Researcher: The surface this minibinder covers is a stretch of loops and an adjoining helix on 2-C-methyl-D-erythritol 2,4-cyclodiphosphate synthase from Clostridium botulinum.

The target sequence is: MRIGLGYDVHKLVENRPLIIGGVTIPHDKGLLGHSDADVLVHAIMDALLGAAALGDIGKHFPDSDKNFKNISSLLLLSKVKDLINKEGYKIVNIDCTIIAQKPKMLYHIDAMKKNICKCLKLDNNMLNIKATTEEGLGFTGKEEGISANAICLLD

The 92-residue starting binder is: MDKEFEKQLKELIFLAGKIKDEEEKEHMLRIAKKALKTGNYKNYGNNPEFFVRAALLAFLYMNEEYKDLIEKVEEAKDNEEAIKIIKEKLKQ

Predicted complex (target, then binder):
């Protein structure tokens, strides 16, 4: 069995959609990035790649490759699933935390779980998504960015 | 602005007025009113239909008594149907 850890952060900016777990969340600001900047999906991708010792997102989907510009992060997640399956691994479970002061993530978690579980072909009880504020502290608490952590177990 | 999107935003404003939590009401009203005023849905994704649908589902999740509608709204063919389902429940 192998564990993996992923962390990602994106800056909140005007005039960008907020996409987390494949859900377009109603909000004034969105996340800045080369892709759709889905911070949760990116954290999960890095956890899976890490557990398989396959590097990180940047190794497999470099910003210099125009084929990945504006691509949905859920499509990239599918490619990561195929990579770890080729190495002979299967996902046992994934646990995640979204760190955001606003908006409230609670109302979107079930939709995020559906999107990610469908993409990874996981039973709903093999993925857990939590959300927390930062109590108004630091860049997440001051609404300058959103971050996410993910941990996974491969067998 | 697409007239259908404008109509959907006006429906969101109506539904947001029914939200009990004042902070969540004010947030949803501000977002829907800003989208209606500017007409620029690109800040809310490439497809305004997805923005509206996520807002409708968030509204249902905020209200325990409406959680039985979530699957029907997710499966609705378009937002006109989704809004109709929600408004019919509100009459009860």
């Amino acid at each position: 069995m192998r564990i993996g850890l992923g962390y990602d952060v994106h800056k909140l900016v005007e005039n960008r959609p907020l996409i987390i777990g494949g859900v377009t969340i109603p909000h004034d600001k969105g996340l800045l990035g080369h892709s759709d900047a889905d911070v949760l999906v990116h954290a999960i991708m890095d956890a899976l790649l890490g557990a398989a010792a396959l590097g990180d997102i940047g190794k497999h989907f470099p910003d210099s490759d125009k084929n990945f510009k504006n691509i949905s992060s859920l499509l990239l997640l599918s490619k990561v699933k195929d990579l770890i399956n080729k190495e002979g691994y299967k996902i046992v479970n994934i646990d995640c935390t979204i760190i955001a002061q606003k908006p409230k993530m609670l109302y979107h978690i079930d939709a995020m779980k559906k999107n990610i579980c469908k993409c990874l072909k996981l039973d709903n009880n093999m993925l857990n998504i939590k959300a927390t504020t930062e109590e108004g502290l630091g860049f997440t608490g001051k609404e300058e960015g959103i971050s996410a952590n993910a941990i996974c177990l491969l067998d | 602005m697409d007239k259908e999107f404008e109509k959907q935003l006006k429906e969101l404003i109506f539904l947001a007025g029914k939200i009990k939590d004042e902070e969540e009401k004010e947030h949803m009203l501000r977002i829907a009113k800003k989208a209606l005023k500017t007409g620029n849905y690109k800040n809310y994704g490439n497809n305004p239909e997805f923005f509206v649908r996520a807002a409708l589902l968030a509204f249902l999740y905020m209200n325990e008594e409406y959680k039985d509608l979530i699957e029907k709204v997710e499966e609705a063919k378009d937002n006109e149907e989704a809004i109709k389902i929600i408004k019919e429940k509100l009459k009860q």

Modeller: Every structure and binding verdict here is a prediction from a modelled interface, not a measurement. Each round edits the best design so far, the reference. Residues belong to the binder unless marked as the target's.

Researcher: Is the binder improved by H to T at position 27, R to K at 30, F to Y at 50 and A to L at 54?

Modeller: It appears not; predicted binding worsens sharply. In the reference's second helix, H27 hydrogen-bonds to target H27 and R30 pairs with target D28. The variant has no reliable placement, so contacts cannot identify the culprit.

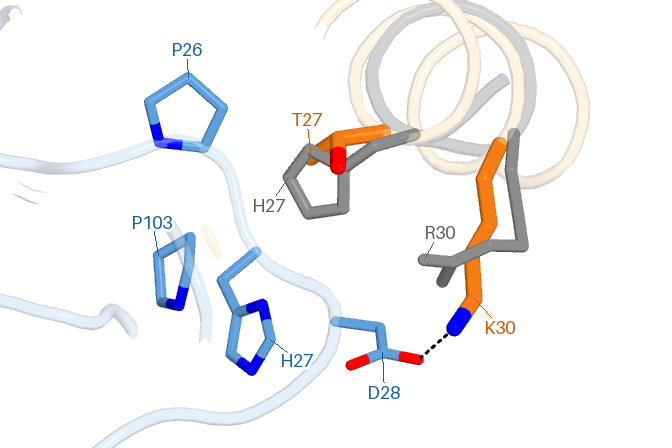
H to T at 27 and R to K at 30 near target H27 and D28, with old side chains gray, new ones orange and target residues blue. Throughout, dashed lines are the polar contacts of just the one model drawn; a bond that most other predictions lack is treated as absent in the text.

Researcher: Which direction does binding move with H to L at position 27, N to K at 43, G to F at 45 and A to I at 54?

Modeller: Far downward, in the prediction. The edits replace two hydrogen-bonding residues, H27 and loop residue N43, which meets target N15. Again the docking is too uncertain to interpret.

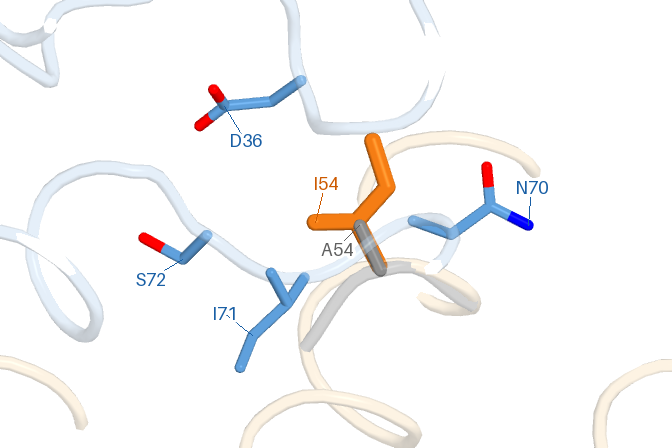
A to I at 54, with the old binder overlaid on the new pose, near target D36, N70, I71 and S72.

Researcher: Up, down, or flat: binding after H to N at position 27, K to G at 42 and N to G at 43?

Modeller: Up, as modelled, making this the reference. Positions 27 and 43 give up their hydrogen bonds, but Y44 now rests against target P17 and T24. Flexible glycines may let the loop settle its aromatic ring there.

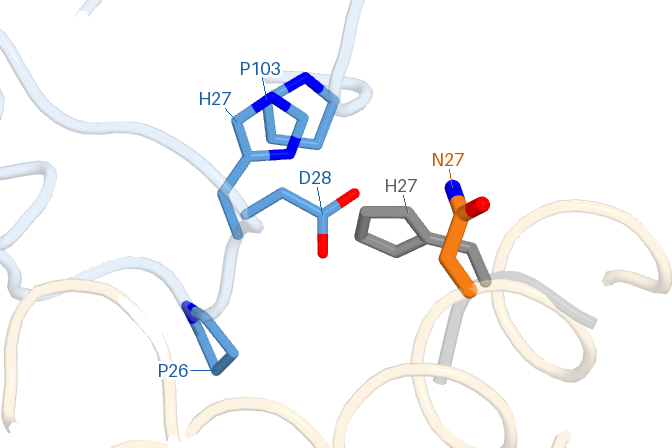
H to N at 27, near target P26, H27 and D28.

Researcher: I to Y at position 31, G to V at 43, Y to L at 61 and M to D at 62: keep or toss?

Modeller: Toss; predicted binding collapses, with no dependable pose. In the reference's third helix, Y61 and M62 both lie against target Y107. A charged aspartate may suit that ring poorly, though no edit is isolated.

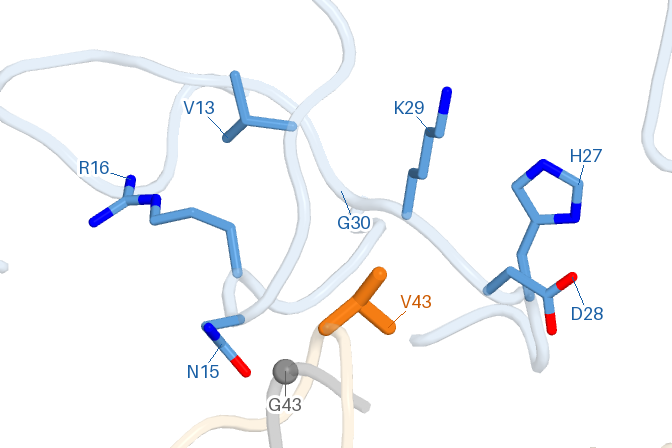
G to V at 43, near target N15, R16 and D28.

Researcher: Is the binder improved by G to E at position 42, G to K at 43, A to F at 55 and Y to E at 61?

Modeller: It appears not; computed binding worsens. E42 and K43 press closer to target N15, while F55 only grazes target P26. E61 hydrogen-bonds to target H108 but lacks tyrosine's packing along the target helix, a loss that may outweigh the gains.

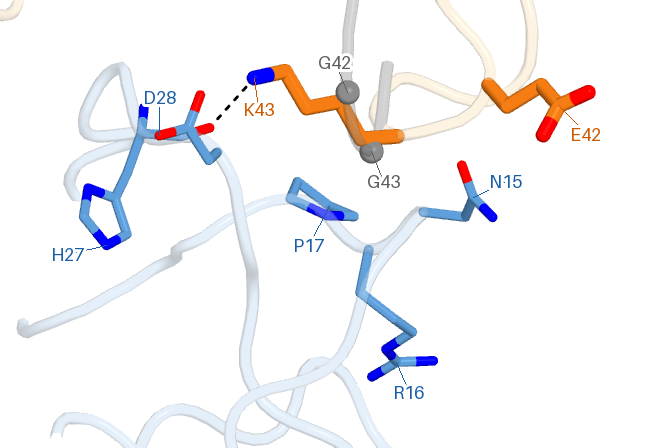
G to E at 42 and G to K at 43, near target N15, R16 and H27.

Researcher: Which way does binding move with Y to L at position 44 and M to I at 62?

Modeller: Steeply downward, by prediction. L44 still reaches target P17 but loses target T24, whereas I62 stays against target Y107. That suggests the missing ring matters, although packing also slips at E24, M28 and Y61.

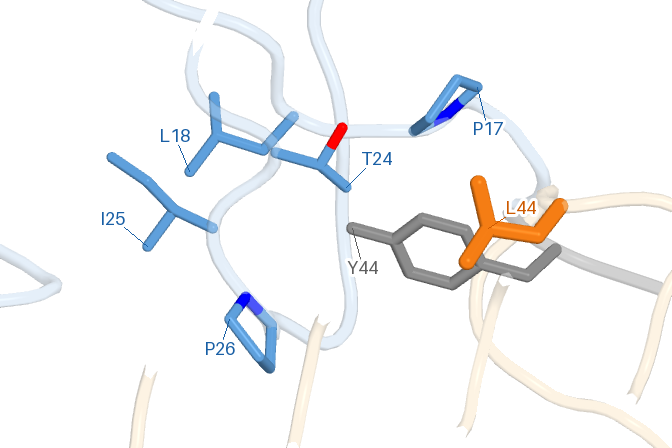
Y to L at 44, near target P17 and T24.

Researcher: Up, down, or flat after I to L at position 31 and Y to R at 61?

Modeller: Up, in the model, and both edits carry forward. L31 retains contact with target P26 and H27 and extends to target D28. R61 leaves target A111 but still lies along target Y107 and H108, now hydrogen-bonding to the latter. Arginine offers both a long stem for packing and a polar tip, though either edit could explain the gain.

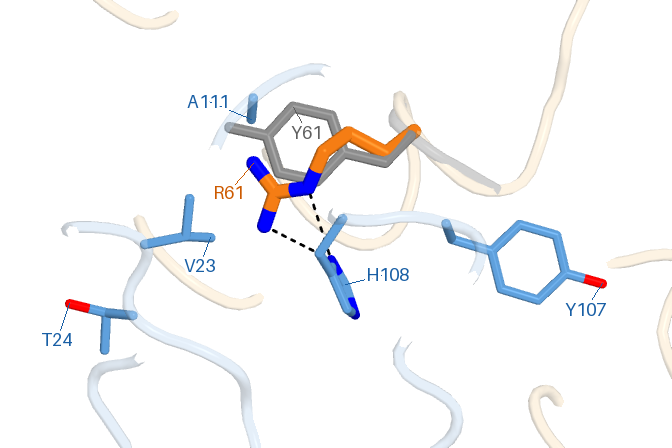
Y to R at 61, near target Y107, H108 and A111.

Researcher: E to D at position 11, A to V at 54, A to M at 55 and M to I at 62: keep or toss?

Modeller: Keep; predicted binding improves slightly, giving a new reference. V54 and M55 both gain packing against target P26, whose nonpolar ring suits them, and N27 hydrogen-bonds to its backbone. D11 makes no lasting contact, and I62 still meets target Y107. Lost salt bridges and looser Y44 packing may limit the benefit.

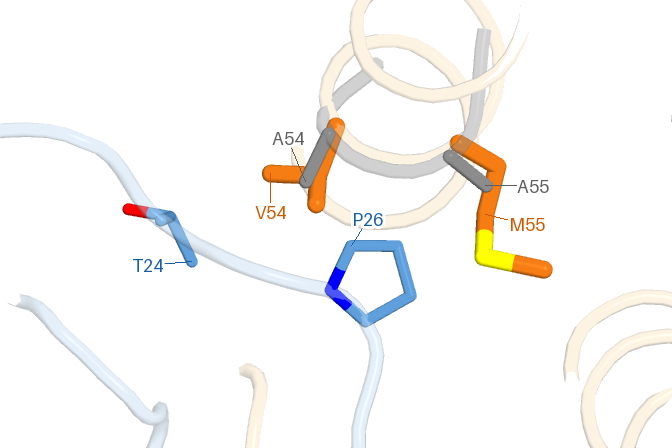
A to V at 54 and A to M at 55, near target T24 and P26.

Researcher: Is the binder improved by D to Q at position 21, G to M at 43, V to L at 54 and R to L at 61?

Modeller: It appears not; modelled binding is far worse. Q21 loses aspartate's salt bridge to target K104 and hydrogen bond to target Y107. Leucine cannot reproduce R61's hydrogen bonds to target H108 and the target T24 backbone. Added packing by M43 and Y44 apparently cannot compensate.

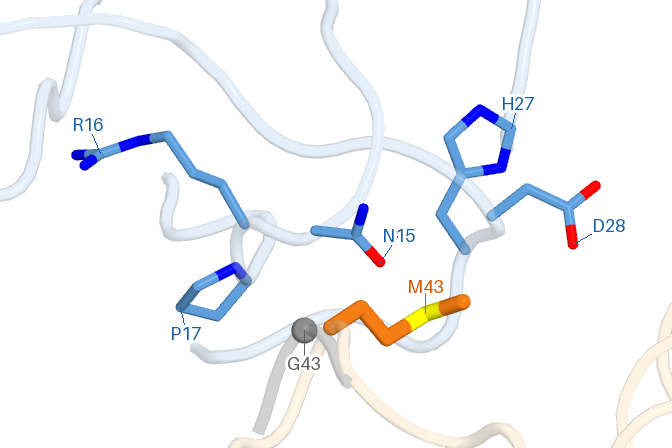
G to M at 43, near target N15, H27 and D28.

Researcher: Which direction does binding move with N to H at position 27, G to N at 43, R to Y at 61 and I to M at 62?

Modeller: Nowhere much; the prediction stays about flat and the reference stands. R61's hydrogen bonds vanish, but N43 bonds to the backbone of target R16 and D28, and H27 adds packing. These changes may cancel.

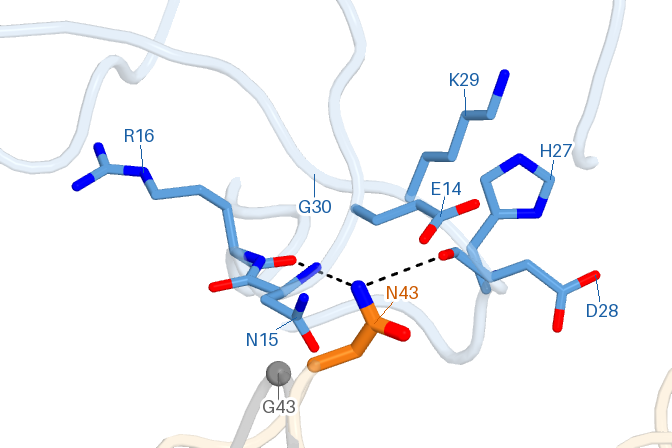
G to N at 43, near target R16 and D28.

Researcher: Up, down, or flat after E to M at position 23, G to I at 43, Y to Q at 44 and K to N at 67?

Modeller: Down, as computed. Neutral M23 cannot keep the salt bridge to target K102. I43 and Q44 find target P17 and N15 respectively, but N27 and R61 lose their bonds to the target backbone, which may add to the cost.

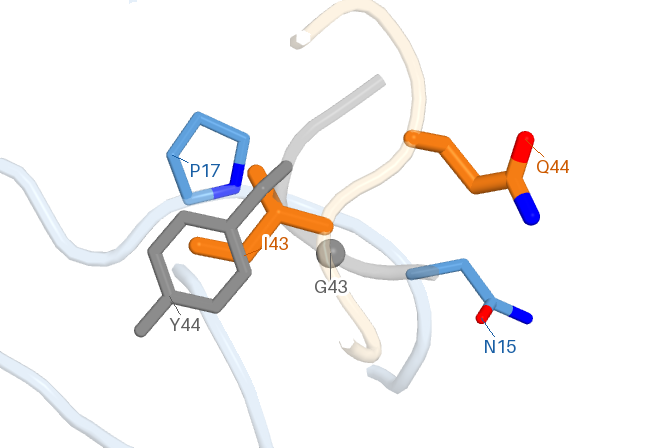
Y to Q at 44 and G to I at 43, with the old binder overlaid on the new pose, near target N15 and P17.

Researcher: L to I at position 31, G to E at 42, Y to R at 44 and I to D at 62: keep or toss?

Modeller: Toss; expected binding falls greatly. Aspartate again replaces a nonpolar neighbour of target Y107, and Y44's ring goes too. Without a trustworthy pose, both are only suspects.

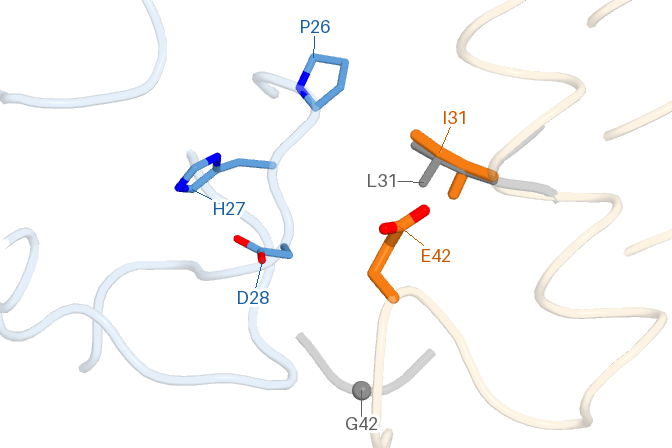
L to I at 31 and G to E at 42, with the old binder overlaid on the new pose, near target P26, H27 and D28.

Researcher: Is the binder improved by R to Y at position 30 and L to Y at 31?

Modeller: It appears not; predicted binding hardly changes, so the reference stays. Y30 trades a salt bridge with target D28 for a hydrogen bond, and Y31 still covers target P26 and H27. K34 now pairs with target D28, perhaps compensating.

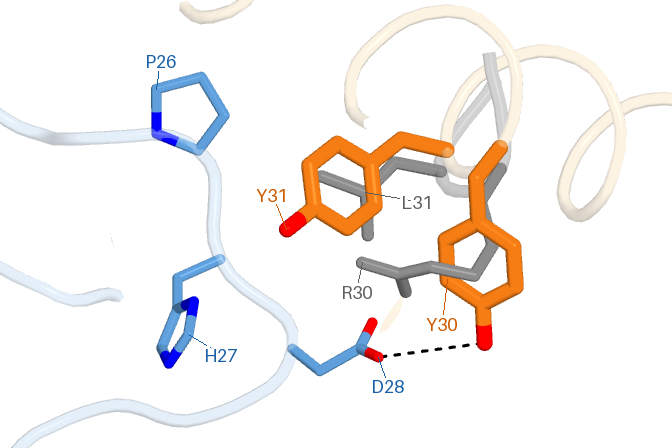
R to Y at 30 and L to Y at 31, near target P26, H27 and D28.

Researcher: Which way does binding move with L to I at position 31, G to N at 43, R to Y at 61 and I to M at 62?

Modeller: Downward, in the model. I31 keeps only target P26, and Y61 swaps arginine's hydrogen bonds for broader packing. The same edits at 43, 61 and 62 come out level alongside H27 and L31, pointing to position 27, 31 or both.

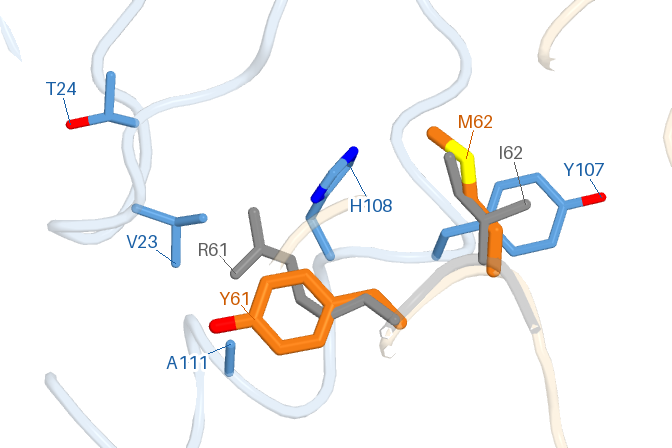
R to Y at 61 and I to M at 62, near target T24, Y107 and H108.

Researcher: Which design is best overall?

Modeller: The reference from round eight, which also carries the edits of rounds three and seven. It has a confidently modelled interface and is predicted to bind far better than the start.

Its sequence is: MDKEFEKQLKDLIFLAGKIKDEEEKENMLRLAKKALKTGNYGGYGNNPEFFVRVMLLAFLRINEEYKDLIEKVEEAKDNEEAIKIIKEKLKQ

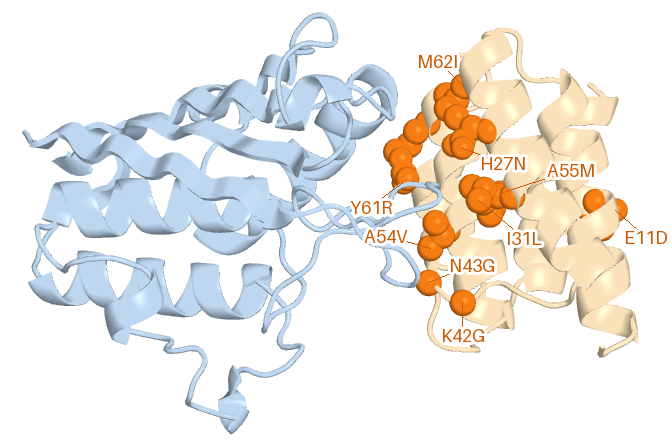
The whole final complex, with the target pale blue, the binder pale orange and side chains that differ from the start as orange spheres.

Researcher: What does this target want from a binder?

Modeller: The predictions favor nonpolar cover around target T24 and P26, from L31, F50, V54, M55 and A58, and isoleucine or methionine at 62 against target Y107. Around these sit complementary charges: D21, E23 and E71 facing target K104, K102 and K114, and R30 facing target D28, although tyrosines at 30 and 31 together are tolerated. They also favor glycines at 42 and 43 beside Y44, and arginine at 61 for hydrogen bonding, with tyrosine workable in some combinations.

They disfavor designs that replace Y44, remove the charge at 21 or 23, or put leucine at 54 or 61 or aspartate at 62. Because the edits come in groups, each single-position preference remains an inference.